# Nanobody substitutions at the interface with Sm protein B

The target is Sm protein B.

Target sequence: MVLPLDVLDDNLESRMRLILKDGRRLRGEFIGYDQYMNVVLEDTEEETDESTRRLGTVVLRGNNVVSMVLDE

Starting nanobody, numbered sequentially along the chain: QVQLQESGGGLVQAGGSLRLSCAASGRTDSILAMGWFRQAPGKEREFVAAVRWPGGRTYYADSVKGRFTISRDNAKNTVFLQMNSLKPEDTAVYYCAGSTGVYRIDREGGYDYWGKGTQVTVSS

Co-folded model of the target and the binder:
């Protein structure tokens, strides 16, 4: 059985894309997590239909994330 | 709270071996990583080795790769550091560290809990 934390751990230091509950889309380098699926991204960018905004290092609470895409 | 207790330090001749232990007690069910750091007199504390509970991956400082092995005993919330081929420059106080997250586990800032340390002295 593959547990969710094992999947996150296997993908540390890879690019991650997030879709948040408020509709924002983020992408960045996935560098940390905890037992609550909170995550830390570096070199993070927010994408809109019109533009991309740089956010730097972002800590995201897991309960604000709709989906995590781990393969870049 | 989590408490960490190191043991197994001592005096050993160069080329010898020691095995350090670190037992975690308290609210240990949230620990996701444990590691070892060391501090020689007059120097900053430096990373030695770490292990992550998810996936079981291990990390080593370059200075100890091939000589030190970190391992864990899941049943007792204990990690071990097997130190072989010891050199005088390995002389230091060795600290056990624990974290409830996996984030920069090769850095002091990645750890929430620290033991009091155990002395390792390697004579030439």
């Amino acid at each position: 059985m593959v547990l969710p934390l094992d999947v996150l751990d296997d993908n540390l230091e890879s690019r991650m894309r997030l879709i948040l509950k408020d509709g924002r889309r983020l992408r960045g380098e996935f560098i940390g997590y905890d037992q609550y699926m909170n995550v830390v991204l570096e070199d993070t960018e927010e994408e809109t239909d019109e533009s991309t905004r740089r956010l730097g290092t972002v800590v995201l609470r897991g309960n604000n994330v709709v989906s995590m895409v781990l393969d870049e | 709270q989590v408490q960490l207790q190191e043991s197994g330090g001592g005096l050993v001749q160069a080329g010898g071996s020691l095995r350090l232990s670190c037992a975690a007690s308290g609210r240990t069910d949230s620990i996701l990583a444990m590691g070892w750091f060391r501090q020689a007199p007059g120097k900053e504390r430096e990373f030695v080795a770490a292990v992550r509970w998810p996936g079981g991956r291990t990390y080593y400082a370059d200075s100890v790769k091939g000589r030190f092995t970190i391992s864990r005993d899941n049943a007792k919330n204990t990690v071990f550091l097997q130190m072989n081929s010891l050199k005088p420059e390995d002389t230091a106080v060795y600290y056990c560290a624990g974290s409830t997250g996996v984030y920069r586990i090769d850095r002091e800032g990645g750890y929430d809990y620290w033991g009091k340390g155990t002395q390792v002295t390697v004579s030439s």

All structures and binding effects described here are computed, and none is measured.

## The loops around target Tyr33

The CDR3 mutant Thr100Asn/Val102Ile underperforms the starting design in silico. Ile102 keeps valine's backbone hydrogen bond and packing with target Tyr33, while position 100 stays marginal. Binder Tyr59 and Arg104 gain polar contacts with target Asp9 and Glu13, respectively, but binder Leu32 and Pro54 lose their packing against Tyr33. The new polar contacts may be poor compensation for uncovering that ring.

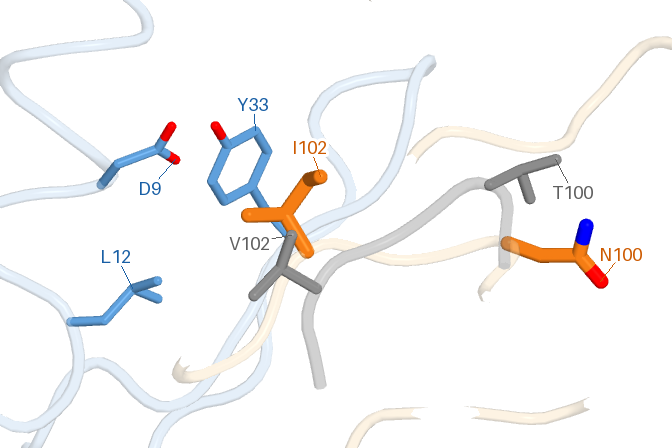
Val102Ile and Thr100Asn are shown with target Asp9, Leu12 and Tyr33, with old side chains in gray, new ones in orange and target residues in blue. The close-ups each come from a single predicted structure, whose polar contacts are dashed; the discussion ignores those that don't recur across predictions.

Leu32Tyr/Tyr103Val is predicted to bind far more weakly than the starting nanobody, which remains the working design. Binder Leu32, in CDR1, lies against target Tyr33, Asp34 and Gln35, and binder Tyr103, in CDR3, covers target Ile31, Gly32 and Val40. The mutant cannot be placed reliably. Crowding at the first site or lost coverage at the second could be responsible.

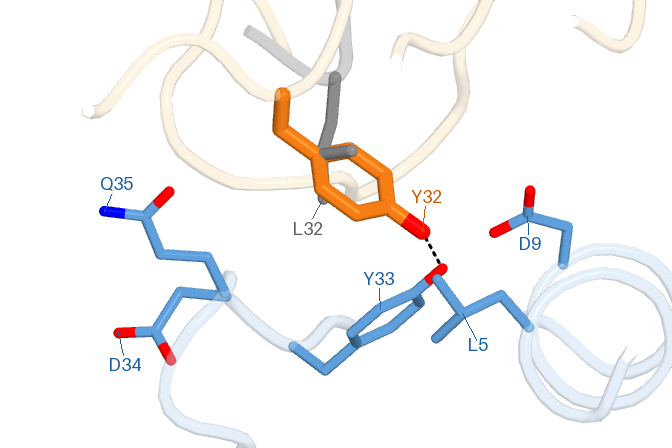
Leu32Tyr is shown with target Tyr33, Asp34 and Gln35.

Arg52Gln/Pro54Arg/Gly101Leu is predicted to diminish binding, and its pose is uncertain. In CDR2, glutamine cannot reproduce the salt bridge from Arg52 to target Asp9, and arginine puts a charge where Pro54 meets target Leu5, Asp9 and Tyr33. Leucine adds bulk at a glycine that only grazes the target, but these effects cannot be separated.

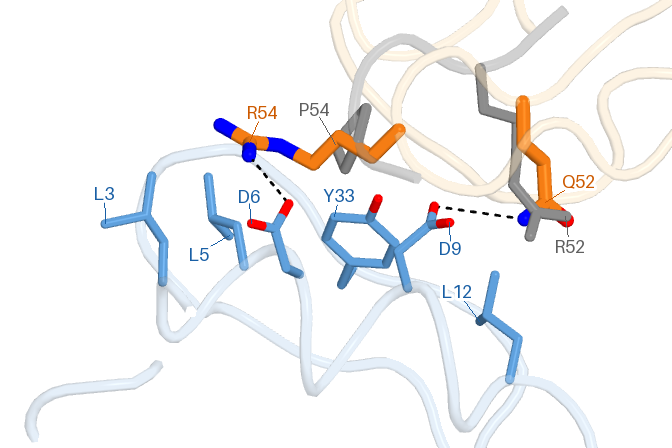
Pro54Arg and Arg52Gln are shown with target Leu5, Asp9 and Tyr33.

Leu32Met/Arg104Pro is predicted to be strongly deleterious. Methionine is a more flexible partner than leucine for target residues 33 to 35. Proline removes the salt bridge from binder Arg104 to target Glu42 and restricts the CDR3 backbone. With no dependable structure for the mutant, either explanation remains possible.

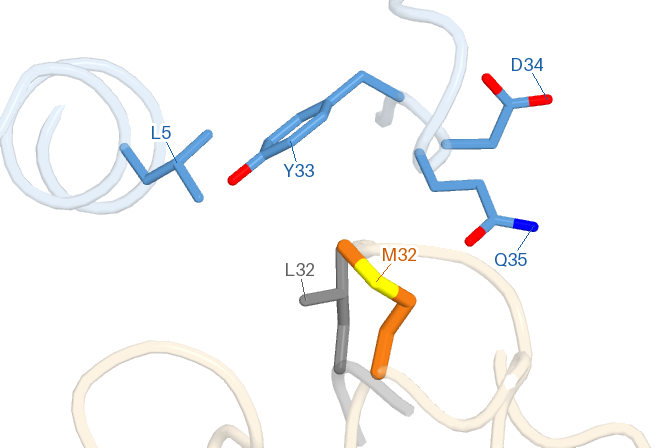
Leu32Met is shown with target Tyr33, Asp34 and Gln35.

## The target strands and Gln35

Gly55Asp/Thr100Pro/Tyr103Glu underperforms by a wide margin in silico and yields no credible pose. Binder Gly55 sits at the edge of target Asp6 and Asp9, where another carboxylate would probably be repelled. Glu103 offers a charge to the nonpolar patch of target Ile31, Gly32 and Val40, and Pro100 may distort CDR3.

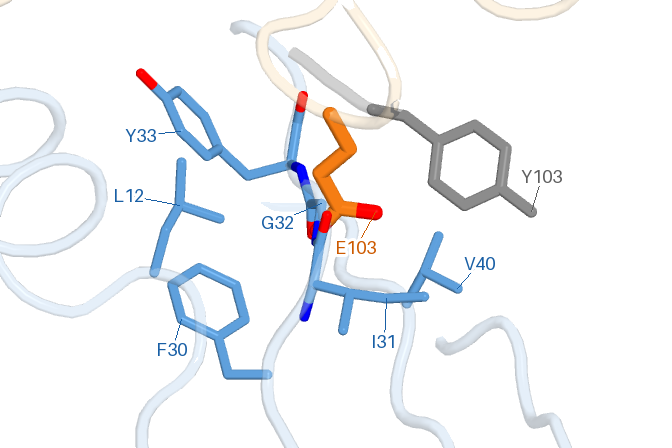
Tyr103Glu is shown with target Ile31, Gly32 and Val40, with the mutant laid onto the earlier design's pose.

In CDR1, Ser30Asn/Leu32Phe is predicted to be harmful. Position 30 only brushes target Gln35 with either side chain. Phe32 still meets target Tyr33 and Gln35 but loses Asp34. Binder Arg52 gains contacts with target Leu5 and Asp6, while binder Pro54 loses target Asp9 and Tyr33, and binder Tyr103 loses target Ile31. The larger ring may shift the nanobody enough to loosen packing in the other loops.

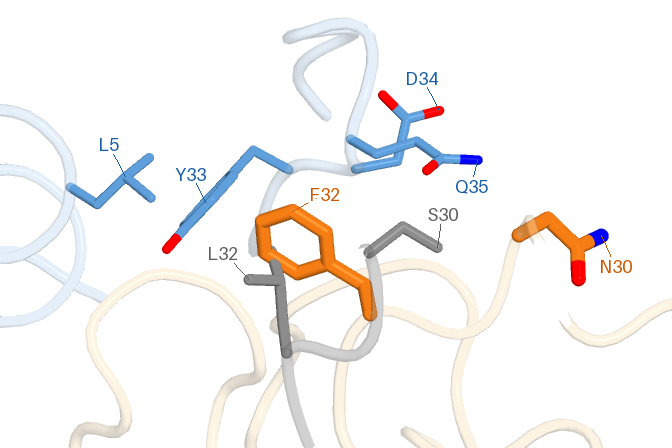
Leu32Phe and Ser30Asn are shown with target Tyr33, Asp34 and Gln35.

Thr100Val/Tyr103Trp is predicted to diminish binding sharply, leaving the starting sequence as the working design. Valine removes a hydroxyl at the margin of target Asp34 and Gln35, and tryptophan enlarges the ring over target Ile31, Gly32 and Val40. That patch may not accommodate an indole, although the pose is too uncertain to show a clash.

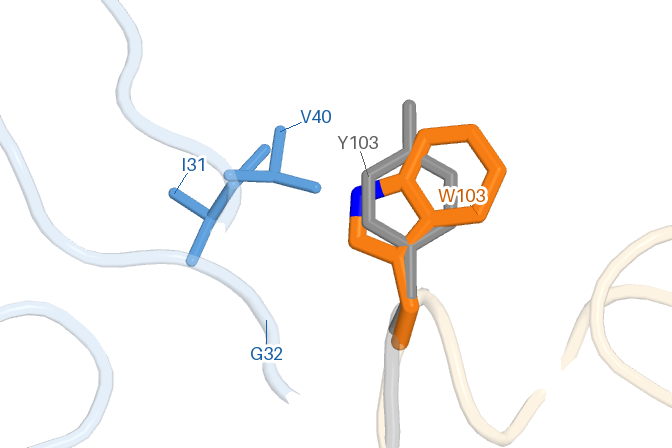
Tyr103Trp is shown with target Ile31, Gly32 and Val40.

## CDR2 and the N-terminal helix of the target

Pro54Leu/Arg104Lys is predicted to bind more tightly and becomes the working design. Leu54 keeps proline's contacts with target Leu5 and Asp9, though not Tyr33. Binder Arg52 gains a hydrogen bond to the Asp9 backbone, and both Arg52 and binder Val102 now reach target Leu12. Lys104 makes no lasting contact in this model, and binder Arg57 loses its salt bridge to target Asp10. A closer fit around Asp9 and Leu12 may outweigh the lost charge pairs, but neither substitution can be credited alone.

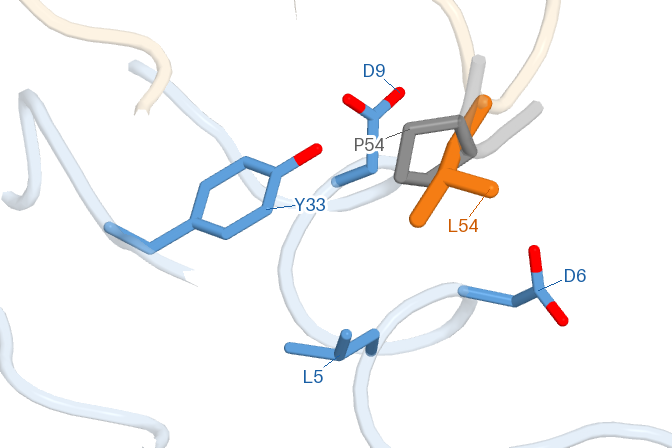
Pro54Leu is shown with target Leu5, Asp9 and Tyr33.

Arg52Lys/Leu54Asn is predicted to be very harmful, and no reliable complex emerges. Lysine keeps the charge but lacks the flat guanidinium group with which arginine can donate several hydrogen bonds, so it may not hold both the side chain and the backbone of target Asp9. Asparagine also puts a polar amide against target Leu5.

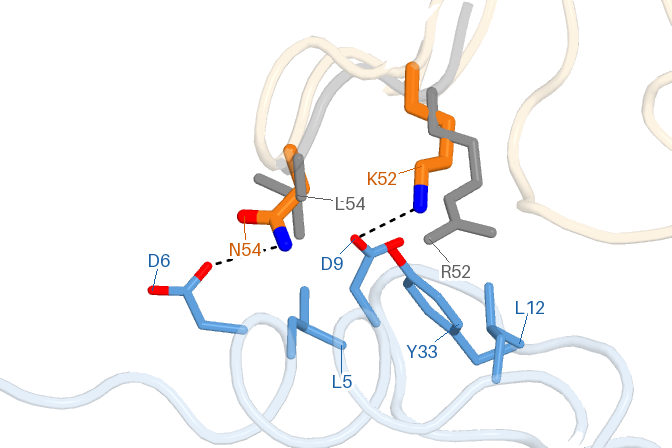
Leu54Asn and Arg52Lys are shown with target Leu5, Asp9 and Leu12.

## CDR1 and its neighboring loops

Asp29Leu/Leu32Tyr/Gly101Ser falls far short of the working design in silico, with no trustworthy pose. Binder Asp29 has no stable target contact to lose, and Gly101 only skims target Tyr33 and Asp34. The clearest interface change is again the larger aromatic at binder position 32, which may fit poorly against target residues 33 to 35.

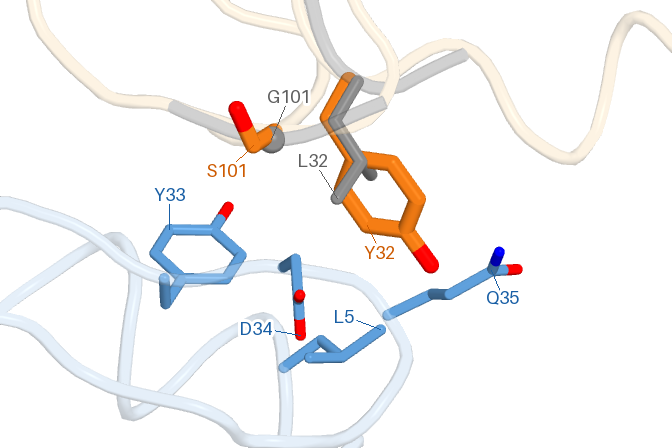
Leu32Tyr and Gly101Ser are shown with target Tyr33, Asp34 and Gln35.

For Leu32Arg/Tyr103Met, the prediction is much weaker binding. Arginine might seem a partner for target Asp34, but it displaces the compact hydrocarbon beside target Tyr33. Methionine replaces the ring over target Ile31, Gly32 and Val40 with a flexible chain. The pose is unresolved, so neither site can be singled out.

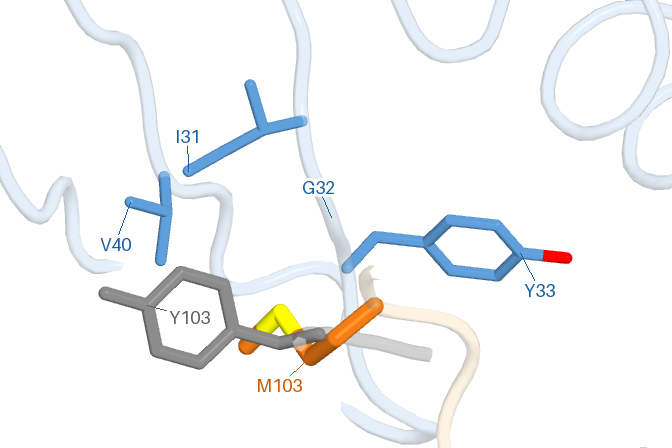
Tyr103Met is shown with target Ile31, Gly32 and Val40.

Asp29Tyr/Leu32Ser/Leu54His is predicted to be highly deleterious and has no well-defined pose. Besides altering the noncontacting position 29, it replaces two binder leucines with more polar residues. Serine is probably too small to cover target residues 33 to 35, and histidine may suit target Leu5 poorly.

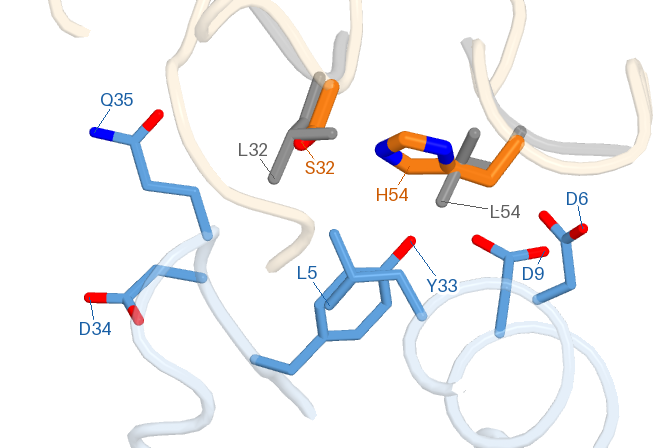
Leu54His and Leu32Ser are shown with target Leu5, Asp9, Tyr33 and Gln35.

The conservative pair Leu54Met/Val102Ile is predicted to diminish binding, so Pro54Leu/Arg104Lys remains the working design. Met54 retains target Leu5 and Asp9 and adds Asp6. Ile102 preserves the backbone hydrogen bond and packing with target Tyr33 but loses target Leu12. Both mutants containing Ile102 underperform in silico, which hints that valine fits better, though the substitution is never made alone.

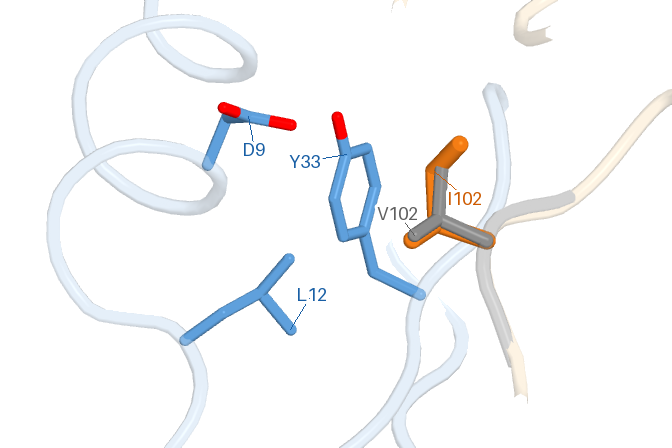
Val102Ile is shown with target Asp9, Leu12 and Tyr33.

## CDR3 across the target strands

Gly101Trp/Tyr103Leu is predicted to boost binding and is carried forward. Where glycine only skimmed target Tyr33 and Asp34, Trp101 spreads across target Gly32, Tyr33, Asp34, Asn38, Val39 and Val40. Leu103 keeps tyrosine's contacts with target Ile31, Gly32 and Val40, and binder Leu54 now reaches target Tyr33. The indole appears to bury strand surface that glycine left open, and the smaller residue at 103 may give it room.

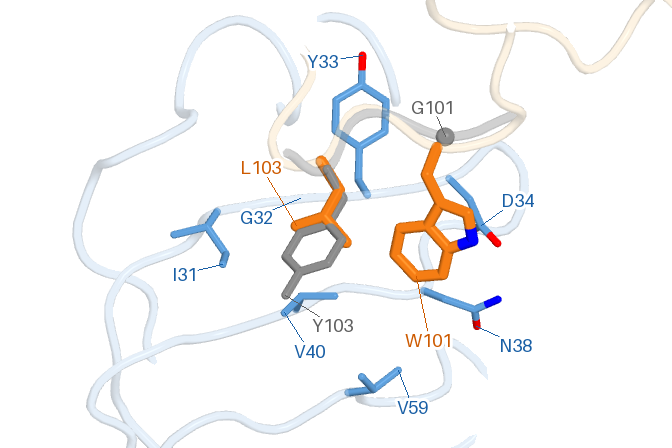
Gly101Trp and Tyr103Leu are shown with target Ile31, Gly32, Tyr33, Asp34, Asn38 and Val40.

Trp101Gly/Leu103Tyr/Lys104Gly underperforms the new working design in silico. Returning to glycine gives up the broad contact with the target strands, and binder Leu54 again loses target Tyr33, while Tyr103 covers the same residues as leucine. Gly104 also removes a salt bridge to target Glu42 that Lys104 forms in the current working design. The result is consistent with a contribution from Trp101 but does not isolate it.

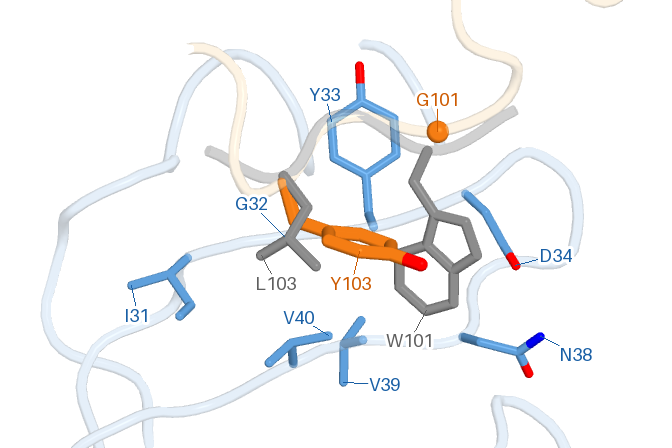
Trp101Gly and Leu103Tyr are shown with target Gly32, Tyr33, Asp34, Asn38, Val39 and Val40.

## The periphery of CDR2 and CDR3

Trp53Leu/Ile105Leu/Gly109Ser outperforms the working design in silico and replaces it. None of these binder positions holds a persistent target contact before or after substitution, so the contacts do not explain the result. An indirect effect on loop shape is possible.

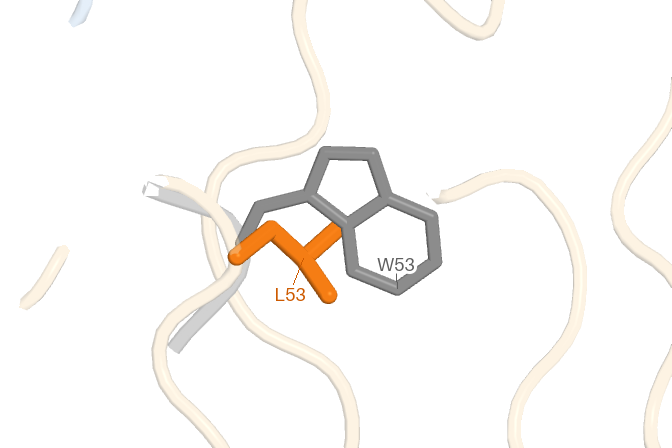
Trp53Leu is shown, with no target residue close enough to be drawn.

Gly55Ser/Gly110Ile is predicted to be neutral and is not retained. Ser55 turns a glancing contact with target Asp9 into a hydrogen bond, while binder position 110 has no regular contact in either form. An exposed hydrogen bond may gain little because it replaces bonds to water.

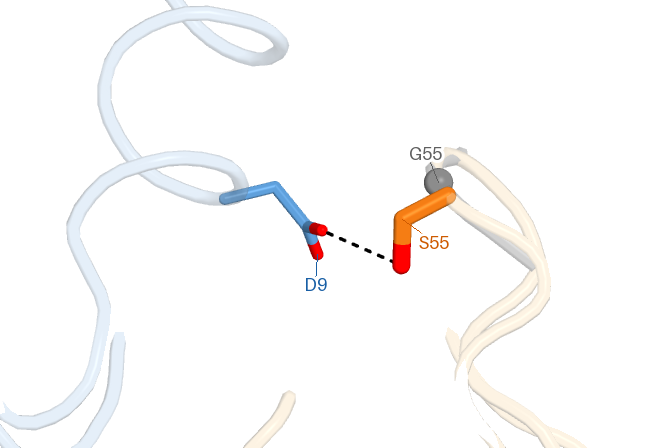
Gly55Ser is shown with target Asp9.

## The two sides of target Tyr33

Leu54Ser/Trp101Asn/Leu103Tyr is predicted to bind much more weakly. Ser54 trades packing against target Leu5 and Tyr33 for a hydrogen bond to Asp6 and contact with Asp9. Asn101 retains only target Asp34, while Tyr103 meets the same residues as leucine. Binder Arg52 gains packing against target Asp9 but loses the hydrogen bond to its backbone, and binder Val102 loses target Leu12. Small polar residues seem unable to replace the lost nonpolar coverage.

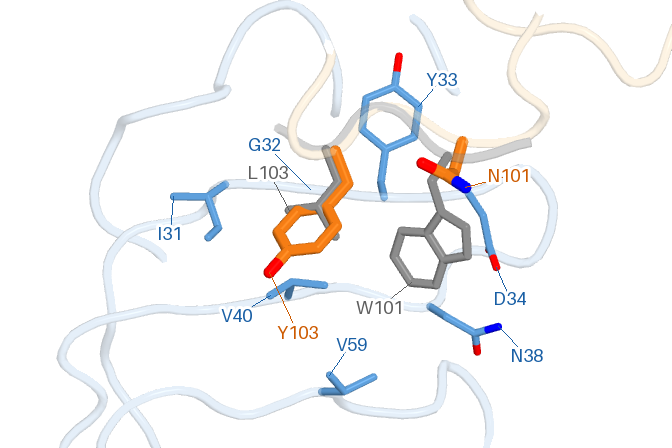
Trp101Asn and Leu103Tyr are shown with target Ile31, Gly32, Asp34, Asn38 and Val40.

Leu54Ile/Trp101Gly is predicted to be deleterious and is not adopted. Ile54 keeps target Leu5 and adds Asp6 and Asp9 but loses Tyr33. Gly101 again only grazes target Tyr33 and Asp34. Because Leu103 is still present, the outcome suggests that it does not sustain the predicted gain by itself, although the change at position 54 may also contribute.

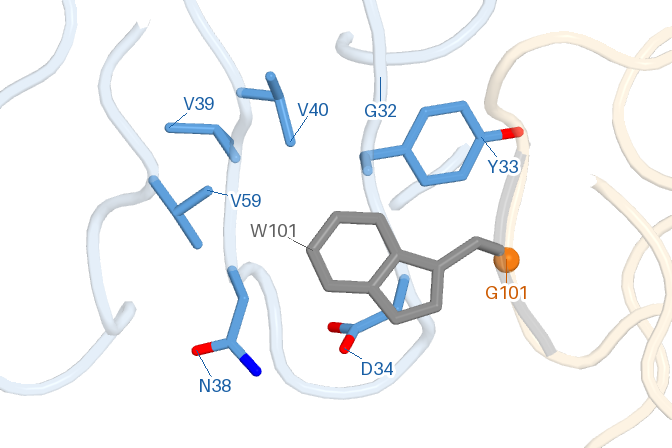
Trp101Gly is shown with target Gly32, Tyr33, Asp34, Asn38, Val39 and Val40.

## The interface as a whole

The best design carries Trp53Leu/Pro54Leu/Gly101Trp/Tyr103Leu/Arg104Lys/Ile105Leu/Gly109Ser. It is predicted to bind far more tightly than the starting nanobody, and its interface is modelled with moderate confidence.

Final sequence: QVQLQESGGGLVQAGGSLRLSCAASGRTDSILAMGWFRQAPGKEREFVAAVRLLGGRTYYADSVKGRFTISRDNAKNTVFLQMNSLKPEDTAVYYCAGSTWVLKLDRESGYDYWGKGTQVTVSS

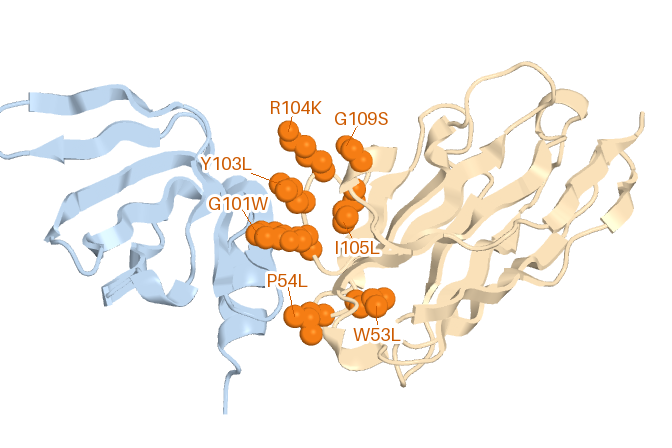
The whole final complex is shown with the target in pale blue, the binder in pale orange and the side chains that differ from the start as orange spheres.

The predictions favor a binder that surrounds target Tyr33 with nonpolar side chains from all three loops. In CDR3, they favor a large aromatic, Trp101, across target Gly32 to Asp34 and Asn38 to Val40, paired with the moderately sized Leu103 over target Ile31, Gly32 and Val40. Between them, compact Val102 reaches target Leu12 and Tyr33 and makes a backbone hydrogen bond to Tyr33. Leucine is preferred at binder position 32, against target residues 33 to 35, and at position 54, against target Leu5 and Tyr33. The main polar anchor is binder Arg52, which engages the charge and backbone of target Asp9 and rests against Leu12.

The predictions weigh against replacing Leu32 or Arg52, placing polar residues at 54, shrinking Trp101, and introducing proline into CDR3 or acidic residues near target Asp6 and Asp9. Added peripheral hydrogen bonds and salt bridges do not appear to compensate for lost packing. Since every mutant combines substitutions, these preferences are inferences from combinations, and none is established for a single residue.